Minibinder design against a Succinimonas DUF493 protein

The target is a DUF493 domain-containing protein from Succinimonas, and the sequence may be just one domain of it. The site spans a face of its strands, the neighbouring loops and a helical patch near its N-terminus.

Target sequence: MIAAAFGEVLNFPCSVKFRFIGENSGELHDNVRKFFTEDLRIVPAEIAPGRISKNGRYLTLNVTVEVSSEDMMNTVYREGARVPLVVHVL

Starting binder, 75 residues: MTEKREEIAKRLLNFLKEQAEEIIRFGYDSEQLQEIRNILLNEFEKIKRLLGWDSKEDIEEFEIFLDKIFKSKNR

In silico complex, binder last:
Amino acid sequence: MIAAAFGEVLNFPCSVKFRFIGENSGELHDNVRKFFTEDLRIVPAEIAPGRISKNGRYLTLNVTVEVSSEDMMNTVYREGARVPLVVHVL
Amino acid sequence: MTEKREEIAKRLLNFLKEQAEEIIRFGYDSEQLQEIRNILLNEFEKIKRLLGWDSKEDIEEFEIFLDKIFKSKNR
């Protein structure tokens, strides 16, 4: 997992940008926001839409959030991929 | 020191390669695969900067790997 590799180079707490790639639906942003605020109980500093093709099927959301531990980072990668409409977390 | 940083970077590179192989099996279209390719390459570059390791050969090798795996599966 990416978090295991990053744990050797990061000093927590630190600011991390995650990329949530999901289906391009009006619900994706809320689904991702609620994952952080309701499941992880933290407010991201920013959730910004990344690039989208106007005819593209997928949307990338760039989520900047303070990560307090390697465990939290692992949780974001593992549980974030299970968020409705999310396909991959990078 | 340099040897340990290189070992860490190679481990991270292998992890990114495994992630790329999982991603290609999902079935993204070519436009999305190009975006993901750029994300993975930029992440490896950022990791190398954090480690202070500036070998350009490893970045070129990773880019060739990504082009091979994403282009050969693109239809």

The binder meets this site with helix 1, helix 2 and the loop between them. Each trial edits the parent sequence, meaning the best binder so far. All structures and changes in binding here are predicted, not measured.

Trial 1. If we introduce Y28T, the prediction is much looser binding. In the binder's loop, Y28 rests on target I21, Y58, V87 and H88 and hydrogen-bonds to H88. Threonine is probably too short to span that surface, though the variant cannot be placed reliably.

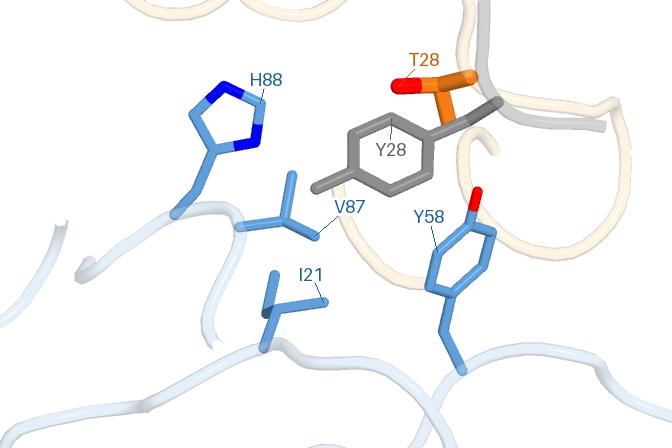
Y28T overlaid on the parent pose near target I21, Y58, V87 and H88, with the old side chain gray, the new one orange and target residues blue. These views use one predicted model apiece and draw its polar contacts as dashes; the description keeps to bonds found in a majority of the models.

Trial 2. Carrying E31Q, the binder is probably weaker than the parent sequence. E31, in helix 2, only grazes target S53, and the variant's pose is uncertain. Losing the charge may matter, but so faint a contact does not explain the result.

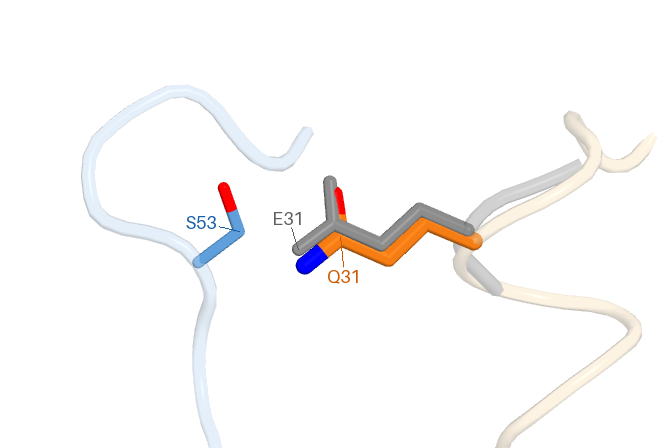
E31Q overlaid on the parent pose, with target S53.

Trial 3. K4R leaves the binder's predicted potency about the same. K4, in helix 1, has no lasting contact, whereas arginine forms a salt bridge with target E8. Binder F15 meanwhile leaves target M1. The new ion pair brings no evident net benefit.

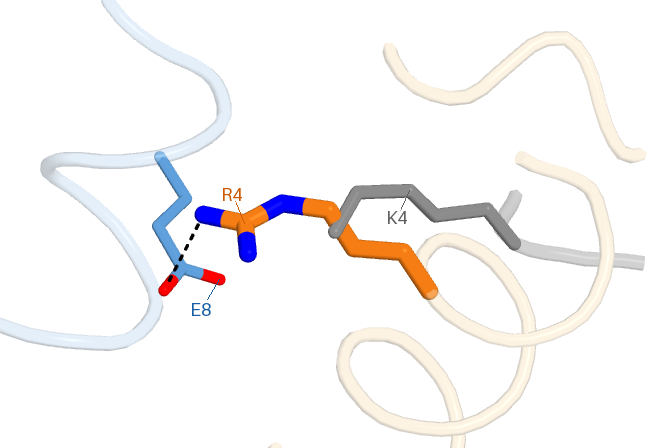
K4R with target E8.

Trial 4. If we introduce Y28W, we expect looser binding. No dependable pose emerges to replace tyrosine's packing and its hydrogen bond to target H88. With both a smaller and a larger residue faring worse, the position appears to need tyrosine's particular shape, perhaps also its hydroxyl.

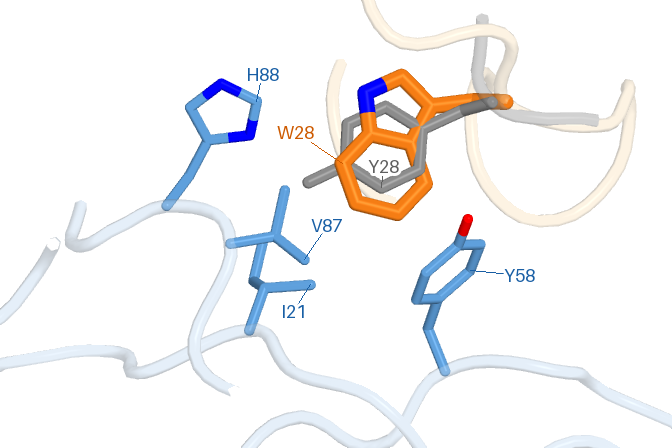
Y28W overlaid on the parent pose, with target I21, Y58, V87 and H88.

Trial 5. Carrying E35R, the binder is probably about as strong as the parent sequence. In helix 2, E35 hydrogen-bonds to target T60, while arginine lies against target R51 instead. The added packing may offset the lost bond and the proximity of like charges.

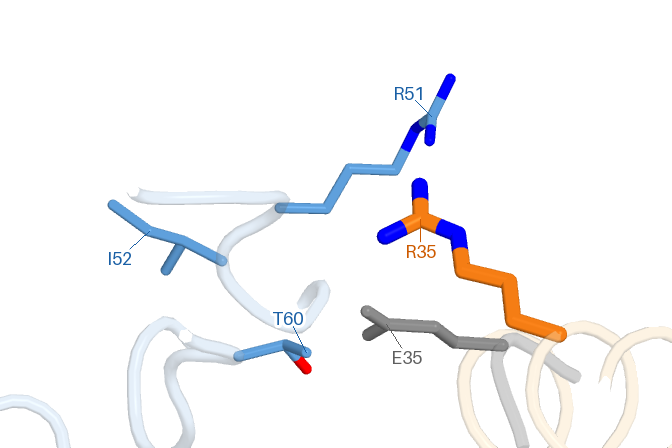
E35R with target R51, I52 and T60.

Trial 6. I8F renders the binder neither more nor less potent in the prediction. I8, in helix 1, touches target E8, while phenylalanine meets target A5, F6 and V9 in a shifted pose. Binder F15 trades target M1 for Y77, binder Q19 hydrogen-bonds to the target V89 backbone, and binder I47 loses target F6. The gains and losses seem to cancel.

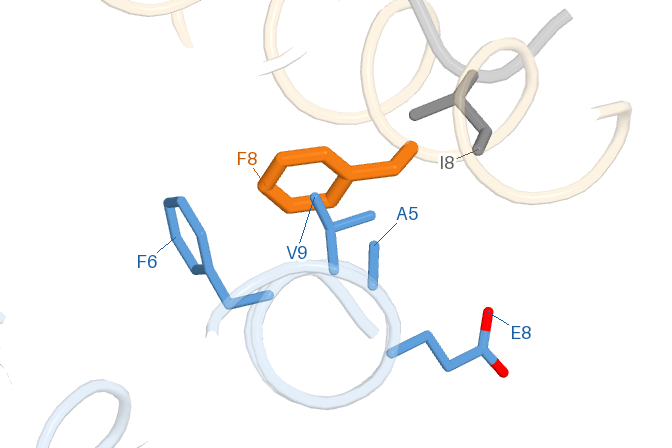
I8F with target A5, F6, E8 and V9.

Trial 7. If we introduce K46R, modelled binding holds steady. K46, in helix 2, sits near the like-charged target R19, and arginine makes no persistent contact. That repulsion was presumably minor.

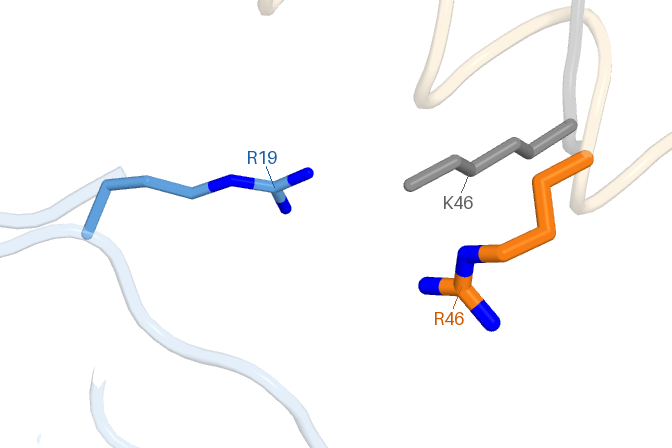
K46R with target R19.

Trial 8. Carrying F26D, the binder is predicted to be far weaker than the parent sequence. F26, in helix 1, covers target Y58, V87 and H88. The variant's placement is unreliable, but a short, charged side chain is likely a poor substitute for a ring on this largely nonpolar surface.

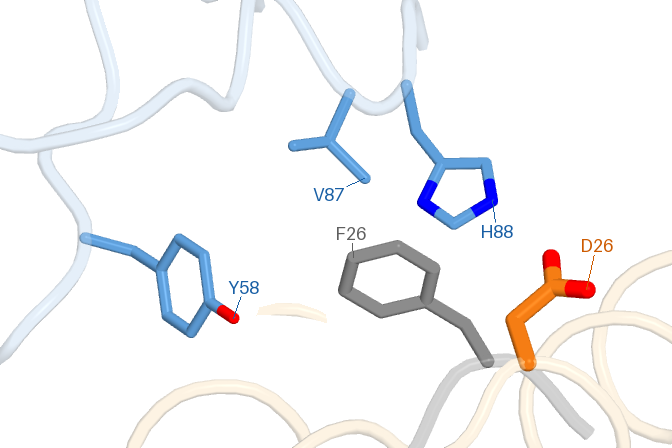
F26D overlaid on the parent pose, with target Y58, V87 and H88.

Trial 9. I47Y renders the binder far more potent by prediction. In helix 2, I47 touches target F6, and tyrosine reaches both F6 and V9. Helix 1 changes too: binder L12 gains target V9, and binder F15 exchanges target M1 for F6 and Y77. The ring seems to fit the target's helical patch and draw a hydrophobic cluster together. I47Y joins the parent sequence.

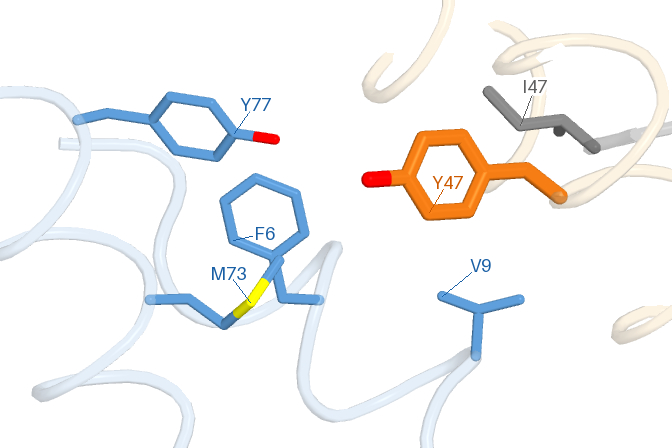
I47Y with target F6, V9, M73 and Y77.

Trial 10. If we introduce R11K, we expect essentially unchanged binding. In the current parent sequence, R11 of helix 1 leans on target A5. Lysine does likewise, and binder I23 picks up target L90. Either long, basic side chain apparently serves.

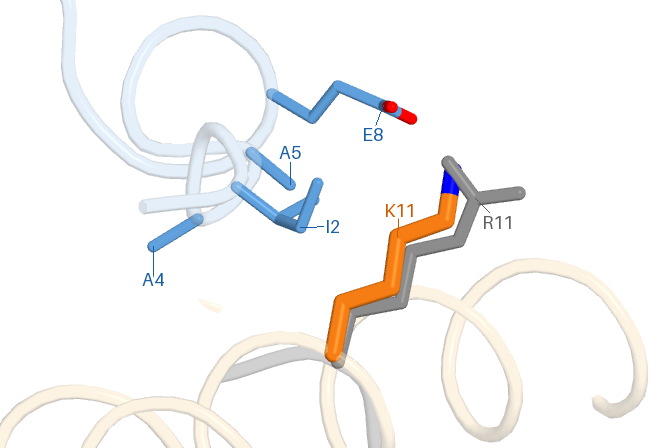
R11K with target I2, A4, A5 and E8.

Trial 11. Carrying D29S, the binder is probably much weaker than the parent sequence. Loop residue D29 only brushes target K54, and the variant has no trustworthy pose. The contact alone cannot account for so large a drop. Aspartate may shape the binder's loop or complement the nearby positive charge.

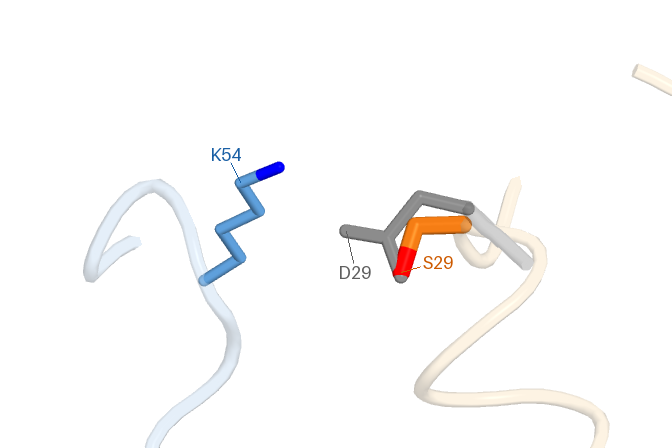
D29S overlaid on the parent pose, with target K54.

Trial 12. L12F lowers the binder's computed potency. L12, in helix 1, fits against target A5, F6 and V9, and phenylalanine adds A4. Binder E18 also gains a hydrogen bond to the target I2 backbone, and binder I23 reaches target L90. These additions do not explain the decline, though the ring may crowd the cluster.

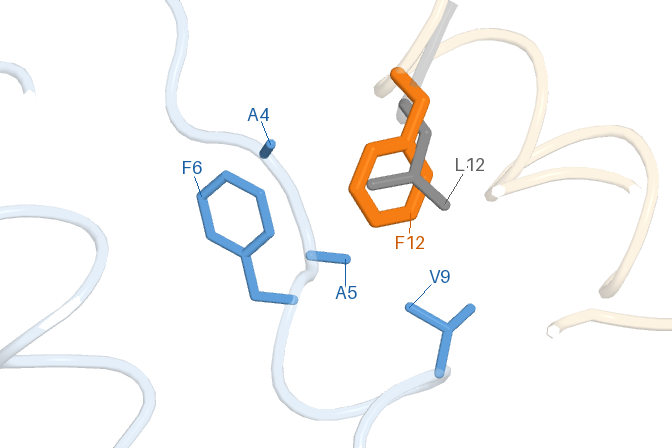
L12F with target A4, A5, F6 and V9.

Trial 13. If we introduce F15Y, the model gives looser binding. F15, in helix 1, contacts target F6 and Y77, whereas tyrosine contacts A4 and F6. Binder Q19 loses target L90, and binder K46 comes near the like-charged target R19. The hydroxyl may be unwelcome in this nonpolar spot, displacing the ring from Y77.

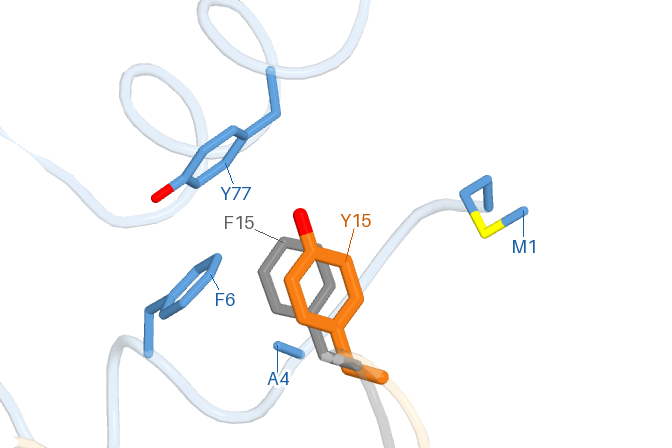
F15Y with target M1, A4, F6 and Y77.

Trial 14. Carrying Q32F, the binder is probably stronger than the parent sequence. Q32, in helix 2, merely skims target I21, R51, S53 and T60. Phenylalanine settles against I21, R51, I52, S53 and Y58, plausibly filling a loosely occupied space with a broad nonpolar face. Q32F is carried forward alongside I47Y.

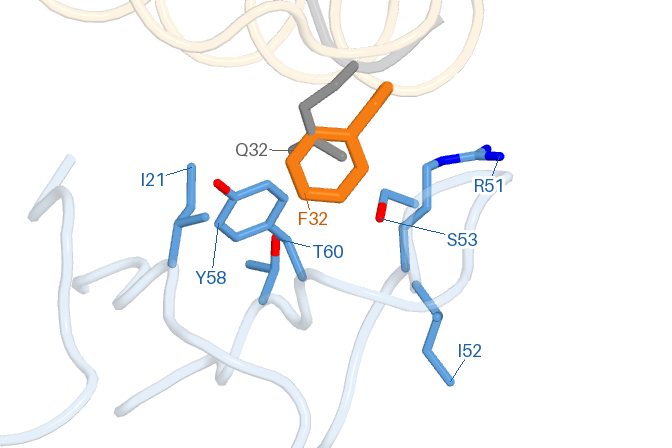
Q32F with target I21, R51, I52, S53, Y58 and T60.

Trial 15. E35Y makes little difference to predicted potency. E35 now rests on target R51 and forms a salt bridge with it, while tyrosine packs against R51 and T60. Binder L50 gains target V9, but binder E31 loses its own bridge to R51 and binder F32 loses target Y58. As with arginine, packing seems to compensate for lost polar contacts.

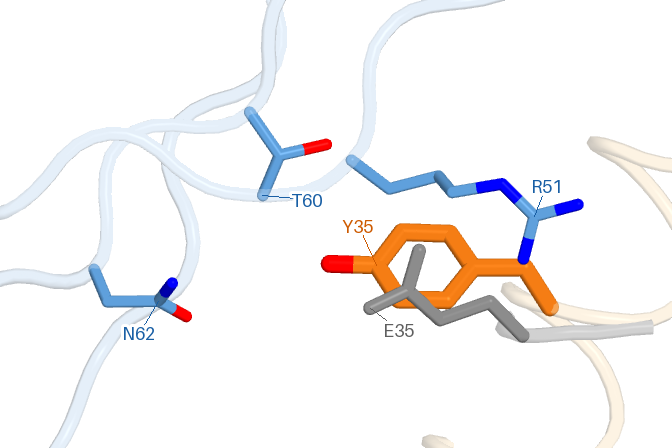
E35Y with target R51, T60 and N62.

Trial 16. If we introduce E18L, computed binding stays level. E18, in helix 1, hardly reaches target M1, and leucine lies against target I2. The target's N-terminal tip may be too mobile to reward that contact.

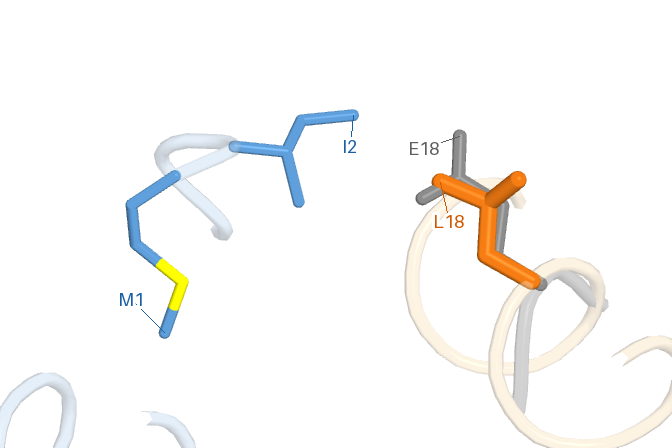
E18L with target M1 and I2.

Trial 17. Carrying E18D, the binder is probably on a par with the parent sequence. The shorter acid gives up the faint touch on target M1 and finds no stable partner. Together with leucine, this suggests that position 18 contributes little.

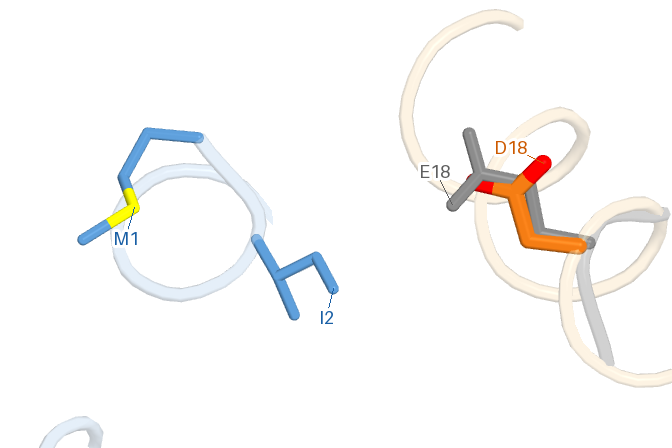
E18D with target M1 and I2.

Trial 18. Y47W renders the binder less potent in the model. Tryptophan keeps tyrosine's contacts with target F6 and V9 and extends to L10, so no lost partner explains the result. Tyrosine outdoes both isoleucine and tryptophan, which suggests a space that suits a ring of intermediate size.

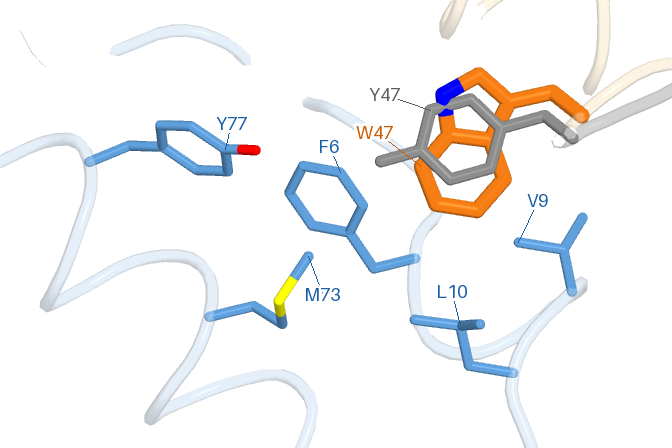
Y47W with target F6, V9, L10, M73 and Y77.

Trial 19. If we introduce F32R, we expect looser binding. Arginine replaces the ring's broad packing with hydrogen bonds to target T60 and the Y58 backbone. Binder Q19 loses target L90, and binder E22 and D29 lose their hydrogen bonds to target H88 and K54, respectively. As with glutamine, a polar side chain seems to suit this space less well than phenylalanine.

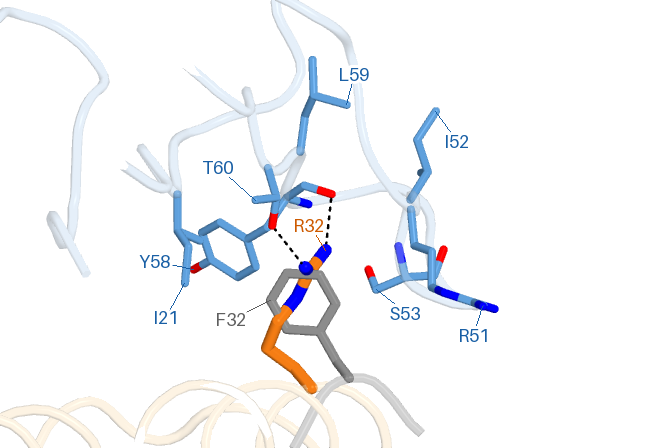
F32R with target I21, R51, I52, S53, Y58, L59 and T60.

The best design overall carries I47Y and Q32F. It is predicted to bind far better than the start, with a confidently modelled interface.

Final sequence: MTEKREEIAKRLLNFLKEQAEEIIRFGYDSEFLQEIRNILLNEFEKYKRLLGWDSKEDIEEFEIFLDKIFKSKNR

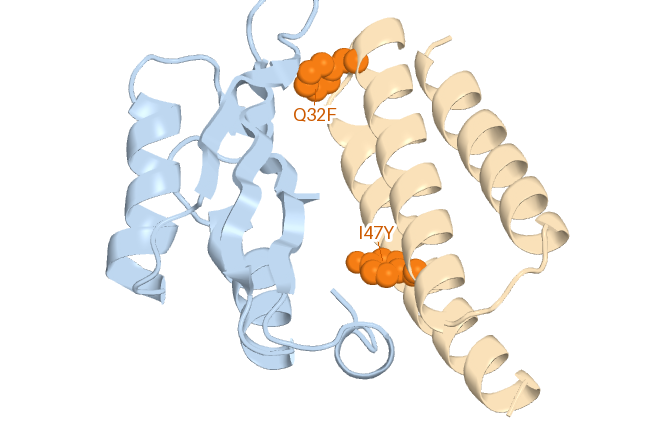
The final complex, with the target pale blue, the binder pale orange and the side chains that differ from the start as orange spheres.

The predictions favor well-fitted nonpolar side chains on two parts of this target. At the helical patch around target F6, V9 and Y77, they favor binder Y47, L12 and F15. On the strands and adjoining loop, they favor binder F26 on target V87 and H88, binder Y28 on target I21, Y58 and H88, and binder F32 against target I21, R51 to S53 and Y58.

They also favor keeping the binder's acidic D29 and E31. In the final model, D29 hydrogen-bonds to the target K54 backbone and E31 pairs with target R51. Binder I36 on target I21 and L90, and the salt bridge from binder E43 to target R19, persist from the start but are untested. Binder positions 4, 8, 11, 18, 35 and 46 tolerate the substitutions tried, without a predicted gain.

The changes to avoid, on these predictions, are extra bulk at binder positions 12, 28 and 47, a hydroxyl at 15, a small residue at 28, aspartate at 26 and a polar side chain at 32. Added contacts alone are a poor guide, since the predictions favor a side chain that matches its space over one that simply touches more of the target.